Interviewer: A phenylalanine on one of the target's helices offers an oily patch beside a group of polar strands and loops. The target is a bacterial phenylacetate-coenzyme A ligase, possibly just one domain, and the design is a 79-residue minibinder.

Target: MFIIRGVNVFPSQIETALLSVEGTTANYNIVLYTEHGLDNVEVDVEVTEELFSDRVRSMESLQQRLTAAVESICGIRVRVKLVAPNTIQRSEGKARRVIDRRER

Starting binder: GEKEKEEKFKKKLKEGLSLILEDEELVNFLVENSSYYPDPEIEETYLAQFESIMKIYGKKEKTEKAKKEFLEFIKKLRQ

Predicted structure:
């Protein structure tokens, strides 16, 4: 669990949202960062090779659907980045999927 | 700091991708969707991103030169 702008967010909620949208794998990273004095979330999502090689507009549509899915489940809007297949290493523990880069 | 290193990483990634890809819109999209992780365990992710992009979009002859230049930049960035 981490707190973003007063909202409690669980990594499992983000995972549930990602899996609700076709075209993603279960491989992702959650990056916490500070921008303009505010805490934010970035979710880096590995997509299939077929979708990653598609047109830019198709990938932008997927990003929008993923962003909406996360907001619907978690109550916060996040930045979604689509990463190429085999980019994200498998994690042996859930804590390794959350990368905290917030300025404290 | 880390934001400065991230900006340098993205600039170098754009330069490397531009050596082999002719589609500027695609290059800009790929750079925008890249992520910089300062954790040593995660740094291999940068190389994997570059290699996967090159596998999908790159031409073999240009890809090896661009990969070499990008790897040398990553070594300098870690210093």
């Amino acid at each position: 669990m981490f707190i973003i702008r007063g909202v409690n967010v669980f990594p499992s909620q983000i995972e549930t949202a990602l899996l609700s949208v076709e075209g993603t794998t279960a491989n992702y990273n959650i990056v916490l960062y500070t921008e303009h004095g505010l805490d934010n979330v970035e979710v880096d999502v590995e997509v299939t090779e077929e979708l990653f090689s598609d047109r830019v507009r198709s990938m932008e549509s997927l990003q929008q659907r993923l962003t909406a899915a996360v907001e619907s489940i978690c109550g916060i809007r996040v930045r979604v980045k689509l990463v190429a297949p085999n980019t994200i290493q498998r994690s042996e523990g859930k804590a390794r999927r959350v990368i905290d880069r917030r300025e404290r | 700091g880390e934001k400065e290193k991230e900006e340098k990483f993205k600039k170098k990634l754009k330069e490397g991708l531009s050596l082999i890809l002719e589609d500027e819109e695609l290059v800009n999209f790929l750079v925008e969707n890249s992520s910089y992780y300062p954790d040593p365990e995660i740094e291999e992710t940068y190389l994997a991103q570059f290699e996967s992009i090159m596998k999908i979009y790159g031409k073999k002859e240009k890809t090896e030169k661009a990969k070499k230049e990008f790897l040398e930049f990553i070594k300098k960035l870690r210093q």

How do they meet?

Designer: The structures and binding effects here are all computed, not measured. The binder's second and third helices flank that phenylalanine, the target's Phe52, while the loop between them lies against the strands. Each trial mutates the baseline, the best binder so far.

Interviewer: The first trial is Tyr36Phe, Tyr37Ser and Thr45Ile. Tyr36 grazes the target's Arg101, Tyr37 hydrogen-bonds to its Asn29 and Asp44 and rests on its Val31 and Ile99, and Thr45 meets its Thr87. Is the variant predicted to bind less well?

Designer: Yes, less well, and its placement is uncertain. Serine probably cannot replace tyrosine's reach and packing, though the mutations cannot be separated.

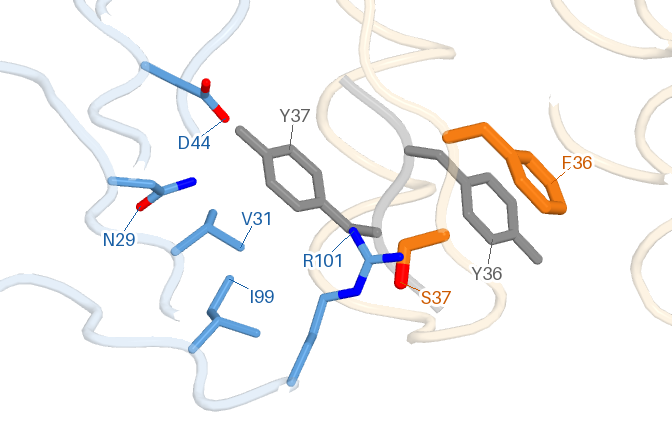
Tyr37Ser and Tyr36Phe near the target's Asn29, Val31, Asp44 and Arg101, with old side chains gray, new ones orange and target residues blue. Here and below, any dashes link polar atoms that lie close in one sampled model; only those that persist from model to model count as bonds in the text.

Interviewer: Lys10 sits near the target's like-charged Lys81, Leu26 touches its Val56, and Ser52 hydrogen-bonds to its Pro85 backbone. Say what Lys10Ile, Leu26Tyr and Ser52Asp do to the modelled interaction.

Designer: They loosen it greatly, leaving no reliable pose. Aspartate cannot donate serine's hydrogen bond, which may outweigh any relief from charge repulsion.

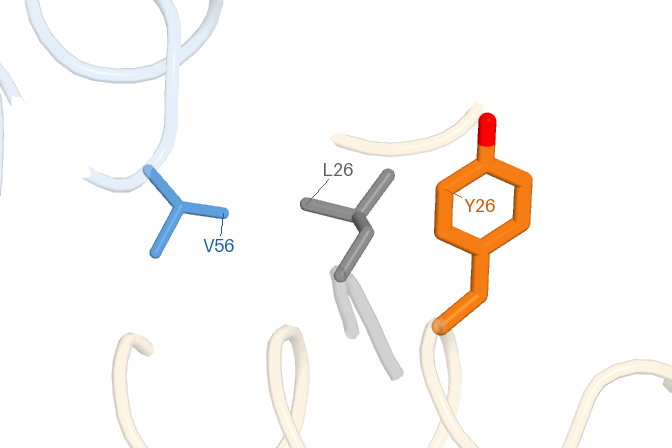
Leu26Tyr beside the target's Val56, laid onto the baseline pose.

Interviewer: Do Phe29Val, Tyr37Phe and Ala48Asp improve predicted affinity? Phe29 covers the target's Val56, Met59, Glu60 and Gln63, Tyr37 bonds to its strand region, and Ala48 skims its Asn86 and Thr87.

Designer: No, it drops sharply, with no dependable arrangement. Valine offers much less surface, and phenylalanine lacks tyrosine's hydroxyl, so both ends of the interface may suffer.

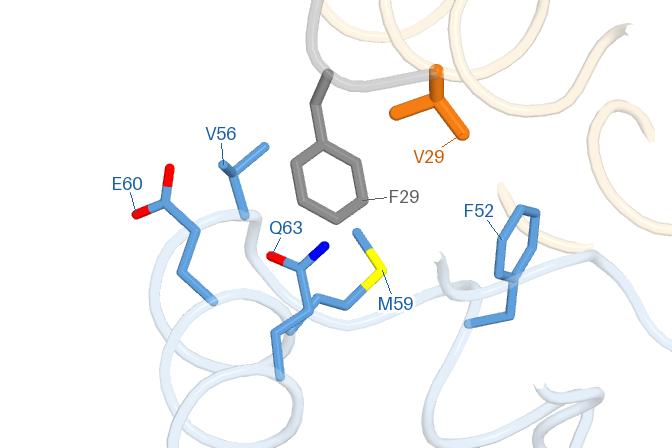
Phe29Val near the target's Val56, Met59, Glu60 and Gln63, laid onto the baseline pose.

Interviewer: Lys3 has no steady contact, Glu32 brushes the target's Lys81, and Thr45 meets its Thr87. Do Lys3Leu, Glu32Trp and Thr45His make a stronger predicted partner?

Designer: No, a weaker one, without a trustworthy pose. Larger rings may fit poorly at the rim, but these modest contacts explain little.

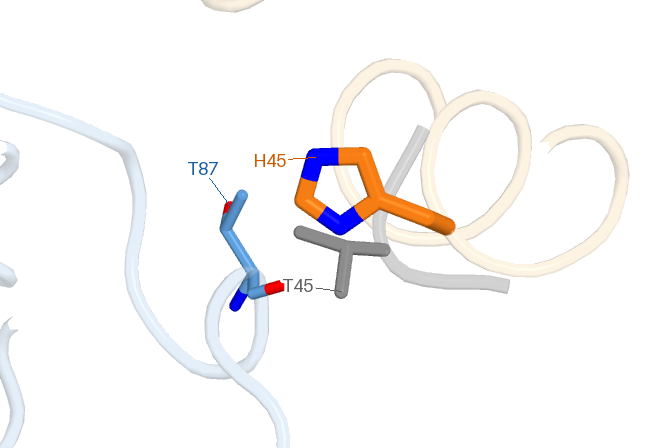
Thr45His beside the target's Thr87.

Interviewer: Take Tyr36Lys, Ser52Leu and Ile53Val. Tyr36 grazes the target's Arg101, Ser52 bonds to its Pro85, and Ile53 leans on its Phe52. Is predicted binding poorer?

Designer: Yes, far poorer, and the docking is unresolved. Leucine lacks a hydroxyl, valine offers less packing, and lysine could repel the arginine. Any might contribute.

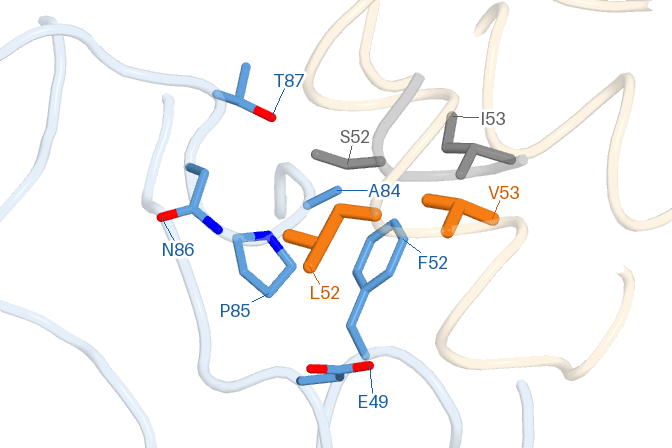
Ser52Leu and Ile53Val near the target's Phe52 and Pro85, laid onto the baseline pose.

Interviewer: What do Leu26His, Ile56Thr and Tyr57His do to the modelled interaction? Leu26 touches the target's Val56, Ile56 its Glu49, Phe52 and Ser53, and Tyr57 those last two, with a hydrogen bond to the Phe52 backbone.

Designer: They loosen it, and no convincing pose emerges. All three add polarity around an oily patch, which probably suits it poorly.

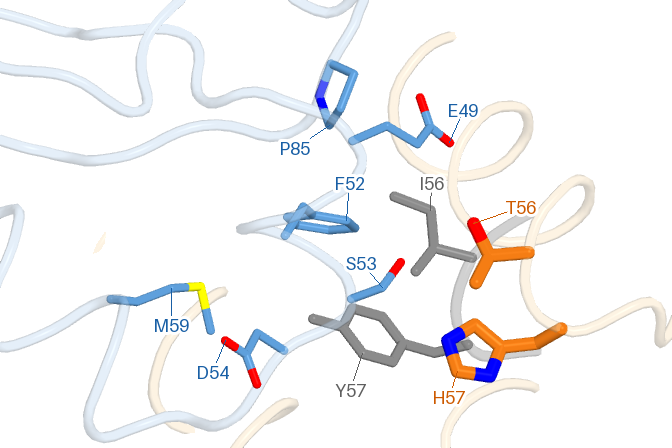
Ile56Thr and Tyr57His near the target's Glu49, Phe52 and Ser53.

Interviewer: Glu2 has no steady contact, Phe29 covers the target's helix, and Glu32 brushes its Lys81. Does predicted affinity rise with Glu2Gln, Phe29Lys and Glu32His?

Designer: No, it falls, and the binder's position is unclear. Lysine is presumably a poor substitute for a broad ring over the target's Val56 and Met59.

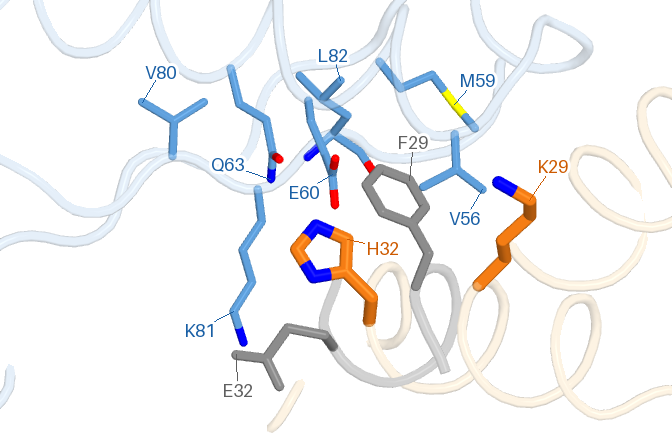
Phe29Lys and Glu32His near the target's Val56, Met59 and Lys81, laid onto the baseline pose.

Interviewer: Would Glu32Lys, Tyr36Phe and Gln49Phe give a stronger predicted partner? Glu32 and Tyr36 lightly touch the target's Lys81 and Arg101, respectively, and Gln49 rests on its Thr87.

Designer: No, a weaker one, with uncertain docking. Lysine might repel the target's Lys81, or a rigid ring at binder position 49 might fit badly.

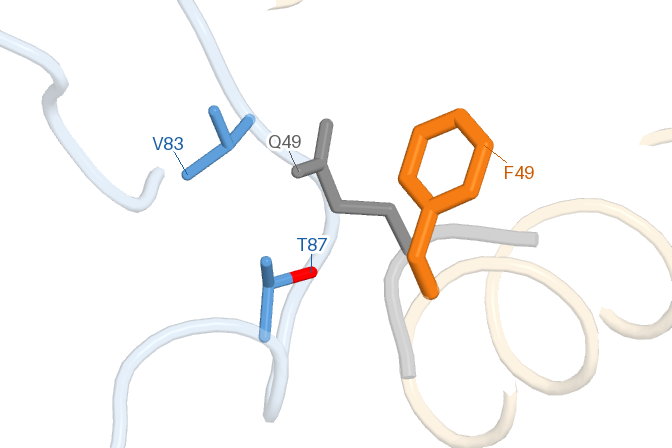
Gln49Phe near the target's Val83 and Thr87, laid onto the baseline pose.

Interviewer: Now Phe29Leu, Ile56Leu and Tyr57Arg. Phe29 lies over the target's Val56 and Met59, while Ile56 and Tyr57 meet its Phe52 and Ser53. Does this bind less well in the model?

Designer: Yes, much less well, with no credible pose. Two aromatic rings disappear together, so lost packing is a plausible cause.

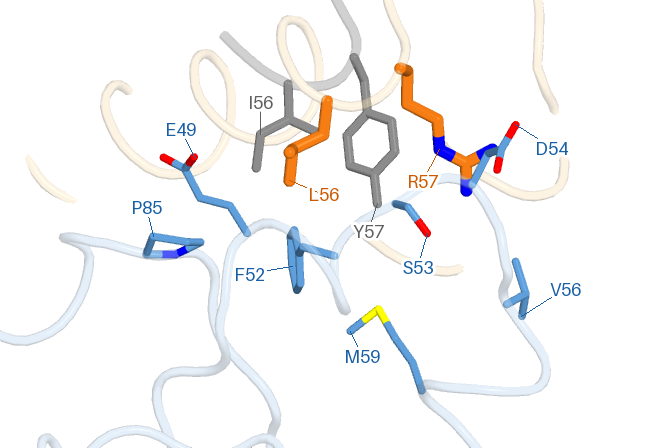
Ile56Leu and Tyr57Arg near the target's Glu49, Phe52 and Ser53.

Interviewer: Pro40 and Glu44 have no steady contacts, and Ile56 touches the target's Glu49, Phe52 and Ser53. Say what Pro40Gln, Glu44Tyr and Ile56Val do to the modelled interaction.

Designer: They tighten it, making this the baseline. Gln40 makes no steady contact, Tyr44 skims the target's Asn86 and Thr87, and the new valine keeps to its Ser53. The binder's Lys55 gains a salt bridge to the target's Glu49, Ser52 meets its Phe52, and Gln49 moves from its Thr87 to Ala84. Pro38's packing and Tyr57's hydrogen bond are lost. A smaller, still nonpolar side chain may let the helix resettle, but no mutation is isolated.

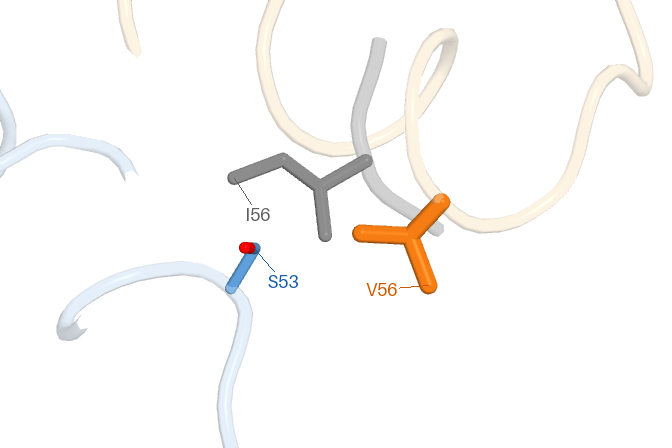
Ile56Val beside the target's Ser53, with the old binder laid onto the new pose.

Interviewer: Do Glu6Tyr, Asn33Gln and Thr45Leu improve predicted affinity? Glu6 and Thr45 just reach the target's Lys81 and Thr87, respectively. Asn33 packs against its Lys81 and Leu82, and hydrogen-bonds to its Gln63 and Leu82 backbone.

Designer: No, it drops steeply, leaving the pose in doubt. Glutamine keeps the amide, but its extra carbon could misalign those bonds.

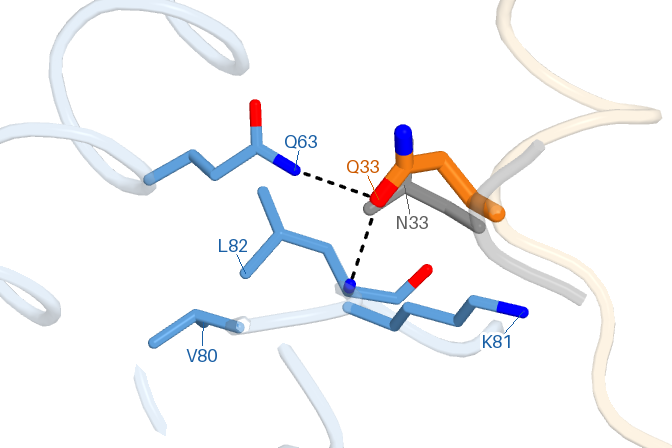
Asn33Gln near the target's Gln63, Lys81 and Leu82.

Interviewer: Leu26 touches the target's Val56, Phe29 its Val56, Met59 and Glu60, and Leu30 its Phe52. Do Leu26Gly, Phe29Leu and Leu30Ile yield a stronger predicted partner?

Designer: No, a far weaker one that cannot be placed reliably. The helix's oily face shrinks, and glycine may also destabilize the helix.

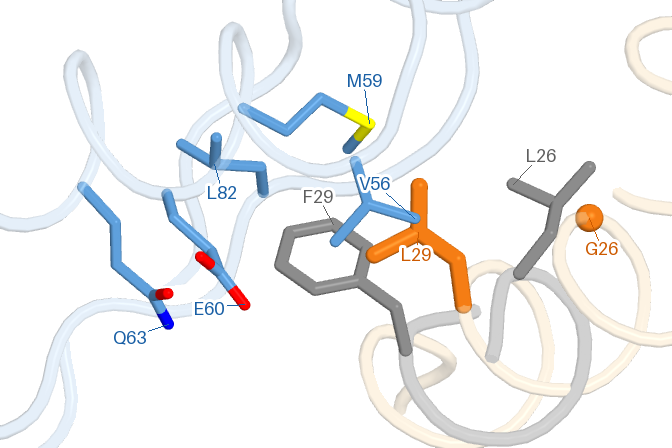
Phe29Leu and Leu26Gly near the target's Val56, Met59 and Glu60.

Interviewer: Consider Gly16Val, Tyr36Phe and Gln49Met. Gly16 has no steady contact, Tyr36's backbone now bonds to the target's Arg101, and Gln49 rests on its Ala84. Is predicted binding poorer?

Designer: No, it is better, and all three carry forward. Val16 and Phe36 make no steady contact, and Met49 stays on the target's Ala84. The binder's Asp39 gains a salt bridge to the target's Arg101, and Tyr57 recovers its hydrogen bond. Flexible, nonpolar methionine may suit that alanine. Tyr36Phe also appears in two weaker variants, so its effect is unclear.

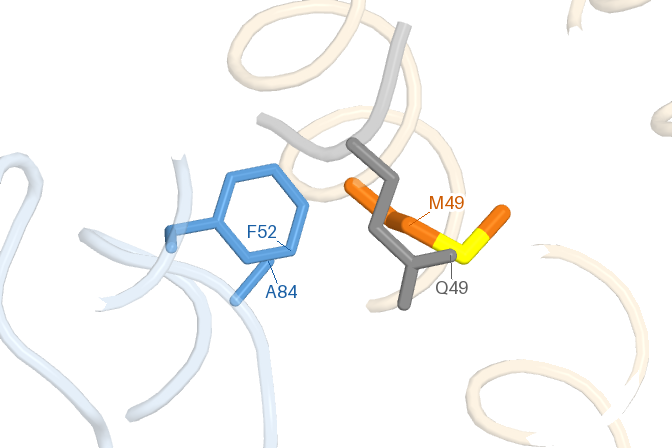
Gln49Met near the target's Phe52 and Ala84.

Interviewer: Leu47, Met54 and Arg78 all lack steady target contacts. What do Leu47Ala, Met54Ala and Arg78Lys do to the modelled interaction?

Designer: They tighten it, giving a new baseline. The replacements make no steady contact either, yet the binder's Glu2 gains a salt bridge to the target's Arg101, Gln40 packs against its Ile99, and Glu41 hydrogen-bonds to its Gln89. The effect seems indirect, perhaps through the binder's own packing.

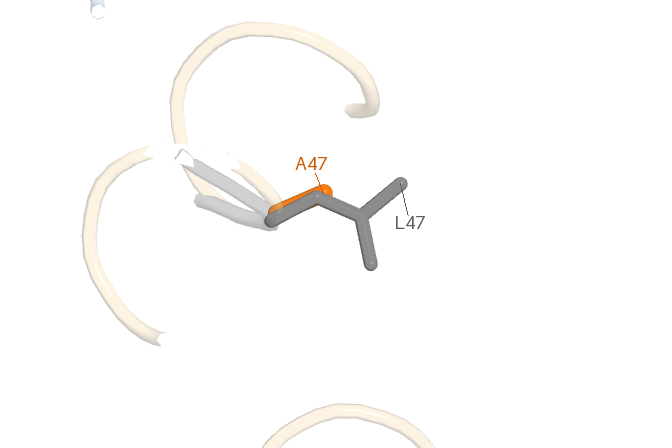
Leu47Ala, with no target residue close enough to draw.

Interviewer: Phe29 now covers the target's Val56, Met59, Glu60 and Leu82. Tyr37 touches its Val31 and Arg101 and bonds to its Glu42, and Tyr44 meets its Gln89. Do Phe29Val, Tyr37Trp and Tyr44Asn raise predicted affinity?

Designer: No, it falls sharply. Val29 reaches only the target's Val56 and Met59, Trp37 keeps the packing without the hydrogen bond, and Asn44 scarcely meets the glutamine. The binder's Glu2 and Glu41 also lose their bonds. Reduced coverage and the missing hydroxyl probably add up.

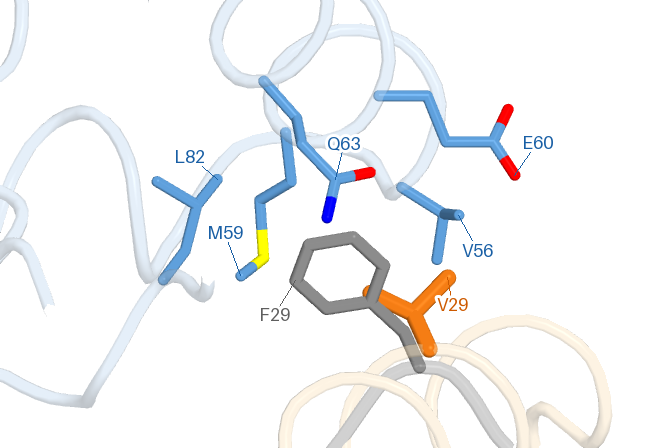
Phe29Val near the target's Val56, Met59, Glu60 and Leu82.

Interviewer: Do Phe29Met, Ser52Ile and Val56Asn make a stronger predicted partner? Phe29 covers that same patch, Ser52 bonds to the target's Pro85, and the binder's Val56 touches the target's Phe52 and Ser53.

Designer: No, a much weaker one, with no settled pose. Losing a ring and a hydroxyl could each hurt, as could an amide beside the oily patch.

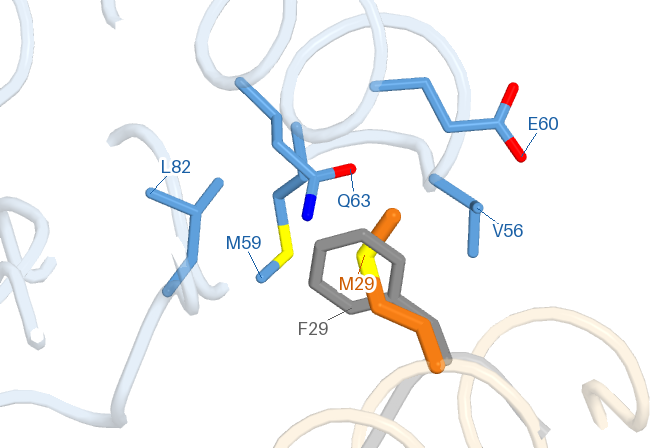
Phe29Met near the target's Val56, Met59, Glu60 and Leu82.

Interviewer: Ser35 hydrogen-bonds to the target's Glu42 and Lys81, Ala48 rests on its Thr87, and Ser52 bonds to its Pro85. With Ser35His, Ala48Gln and Ser52Tyr, is predicted binding poorer?

Designer: Yes, far poorer, and the arrangement is uncertain. Three small residues at close contacts all grow, which suggests crowding.

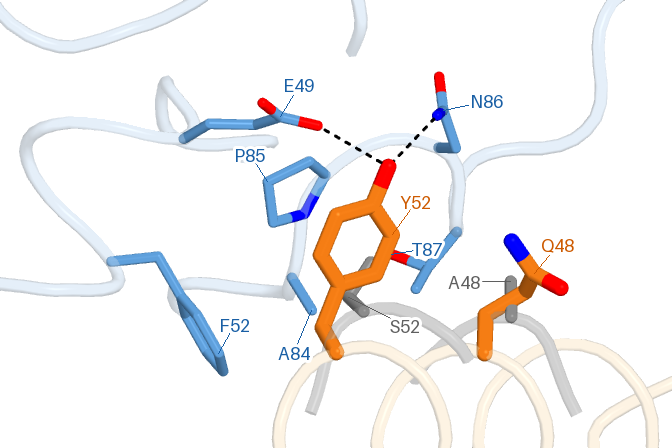
Ser52Tyr and Ala48Gln near the target's Phe52, Pro85 and Thr87.

Interviewer: Say what Lys10Gln, Glu32Ser and Tyr37Glu do to the modelled interaction. Lys10 and Glu32 lie near the target's Lys81, and Tyr37 contacts its Val31, Glu42 and Arg101.

Designer: They loosen it greatly. Gln10 has no steady contact, and Ser32 still brushes the lysine. Glu37 forms a salt bridge with the target's Arg101 but sits near its acidic Glu42 and Asp44. The binder's Gln40 and Tyr44 gain contacts, while Glu2, Asn33 and Ser35 lose some. Repulsion and the lost ring probably outweigh the new bridge.

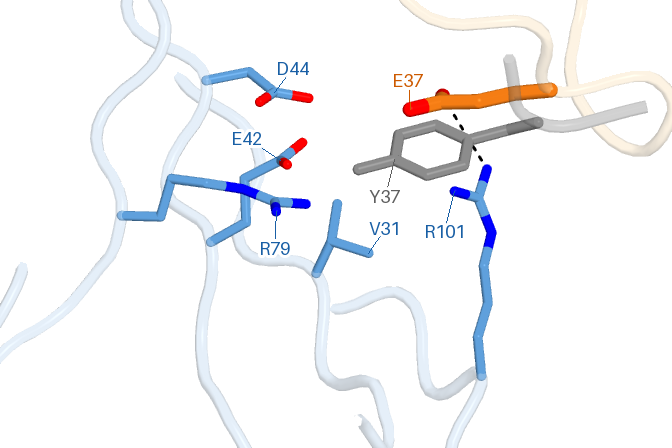
Tyr37Glu near the target's Val31, Glu42, Asp44 and Arg101.

Interviewer: Gln40 touches the target's Ile99, Glu41 bonds to its Gln89, and Lys55 forms a salt bridge with its Glu49. Do Gln40Ala, Glu41Gln and Lys55Tyr improve predicted affinity?

Designer: No, it drops steeply. Ala40 loses contact, Gln41 only grazes its partner, and Tyr55 packs without the salt bridge. The binder's Tyr57 gains packing on the target's Phe52, but Glu2 and Tyr37 lose contacts. These outer interactions may together steady the pose.

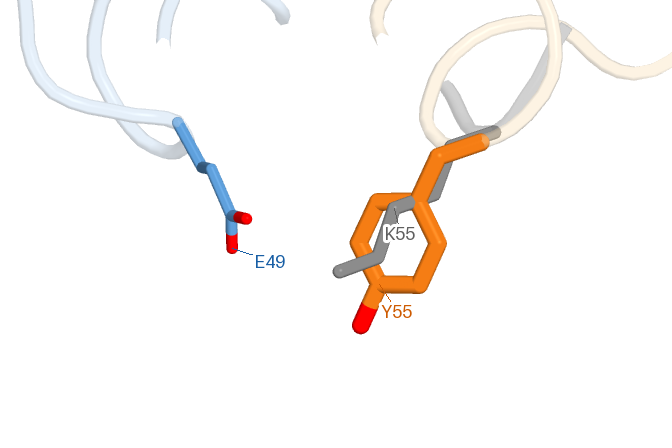
Lys55Tyr beside the target's Glu49.

Interviewer: Which design comes out best?

Designer: The one carrying Gly16Val, Tyr36Phe, Pro40Gln, Glu44Tyr, Leu47Ala, Gln49Met, Met54Ala, Ile56Val and Arg78Lys. It is predicted to bind far better than the start, with a confidently modelled interface.

Final binder: GEKEKEEKFKKKLKEVLSLILEDEELVNFLVENSSFYPDQEIEYTYAAMFESIAKVYGKKEKTEKAKKEFLEFIKKLKQ

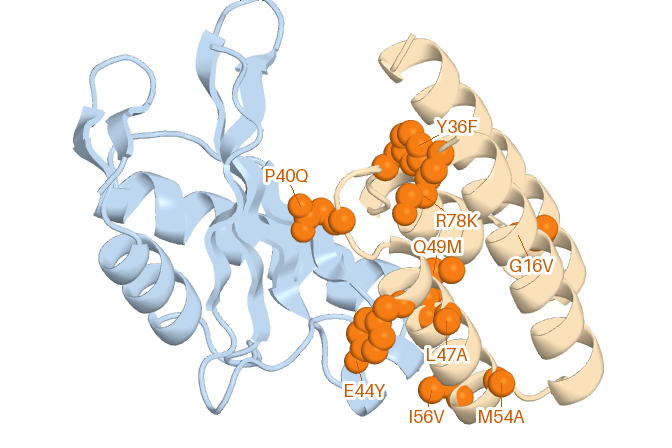
The final complex, with the target pale blue, the binder pale orange and side chains that differ from the start as orange spheres.

Interviewer: What does this target want from a binder?

Designer: The predictions favor nonpolar cover for its Phe52, Val56 and Met59, supplied by the binder's Leu26, Leu30, Ile53, a compact Val56 and the broad ring of Phe29. Met49 adds packing against the target's Ala84.

They also favor precisely sized hydrogen-bonding groups: the binder's Asn33 for the target's Gln63 and Leu82, Ser35 and Tyr37 for its Glu42, Ser52 for its Pro85 backbone, and Tyr57 for its Phe52 backbone. At the edges, the binder's Lys55 complements the target's Glu49, and Glu2 and Asp39 complement its Arg101.

Avoid shrinking or charging the binder's Phe29, enlarging its contacting serines, or putting an acid beside the target's Glu42 and Asp44. Since every trial combines mutations, these preferences for individual positions remain inferences.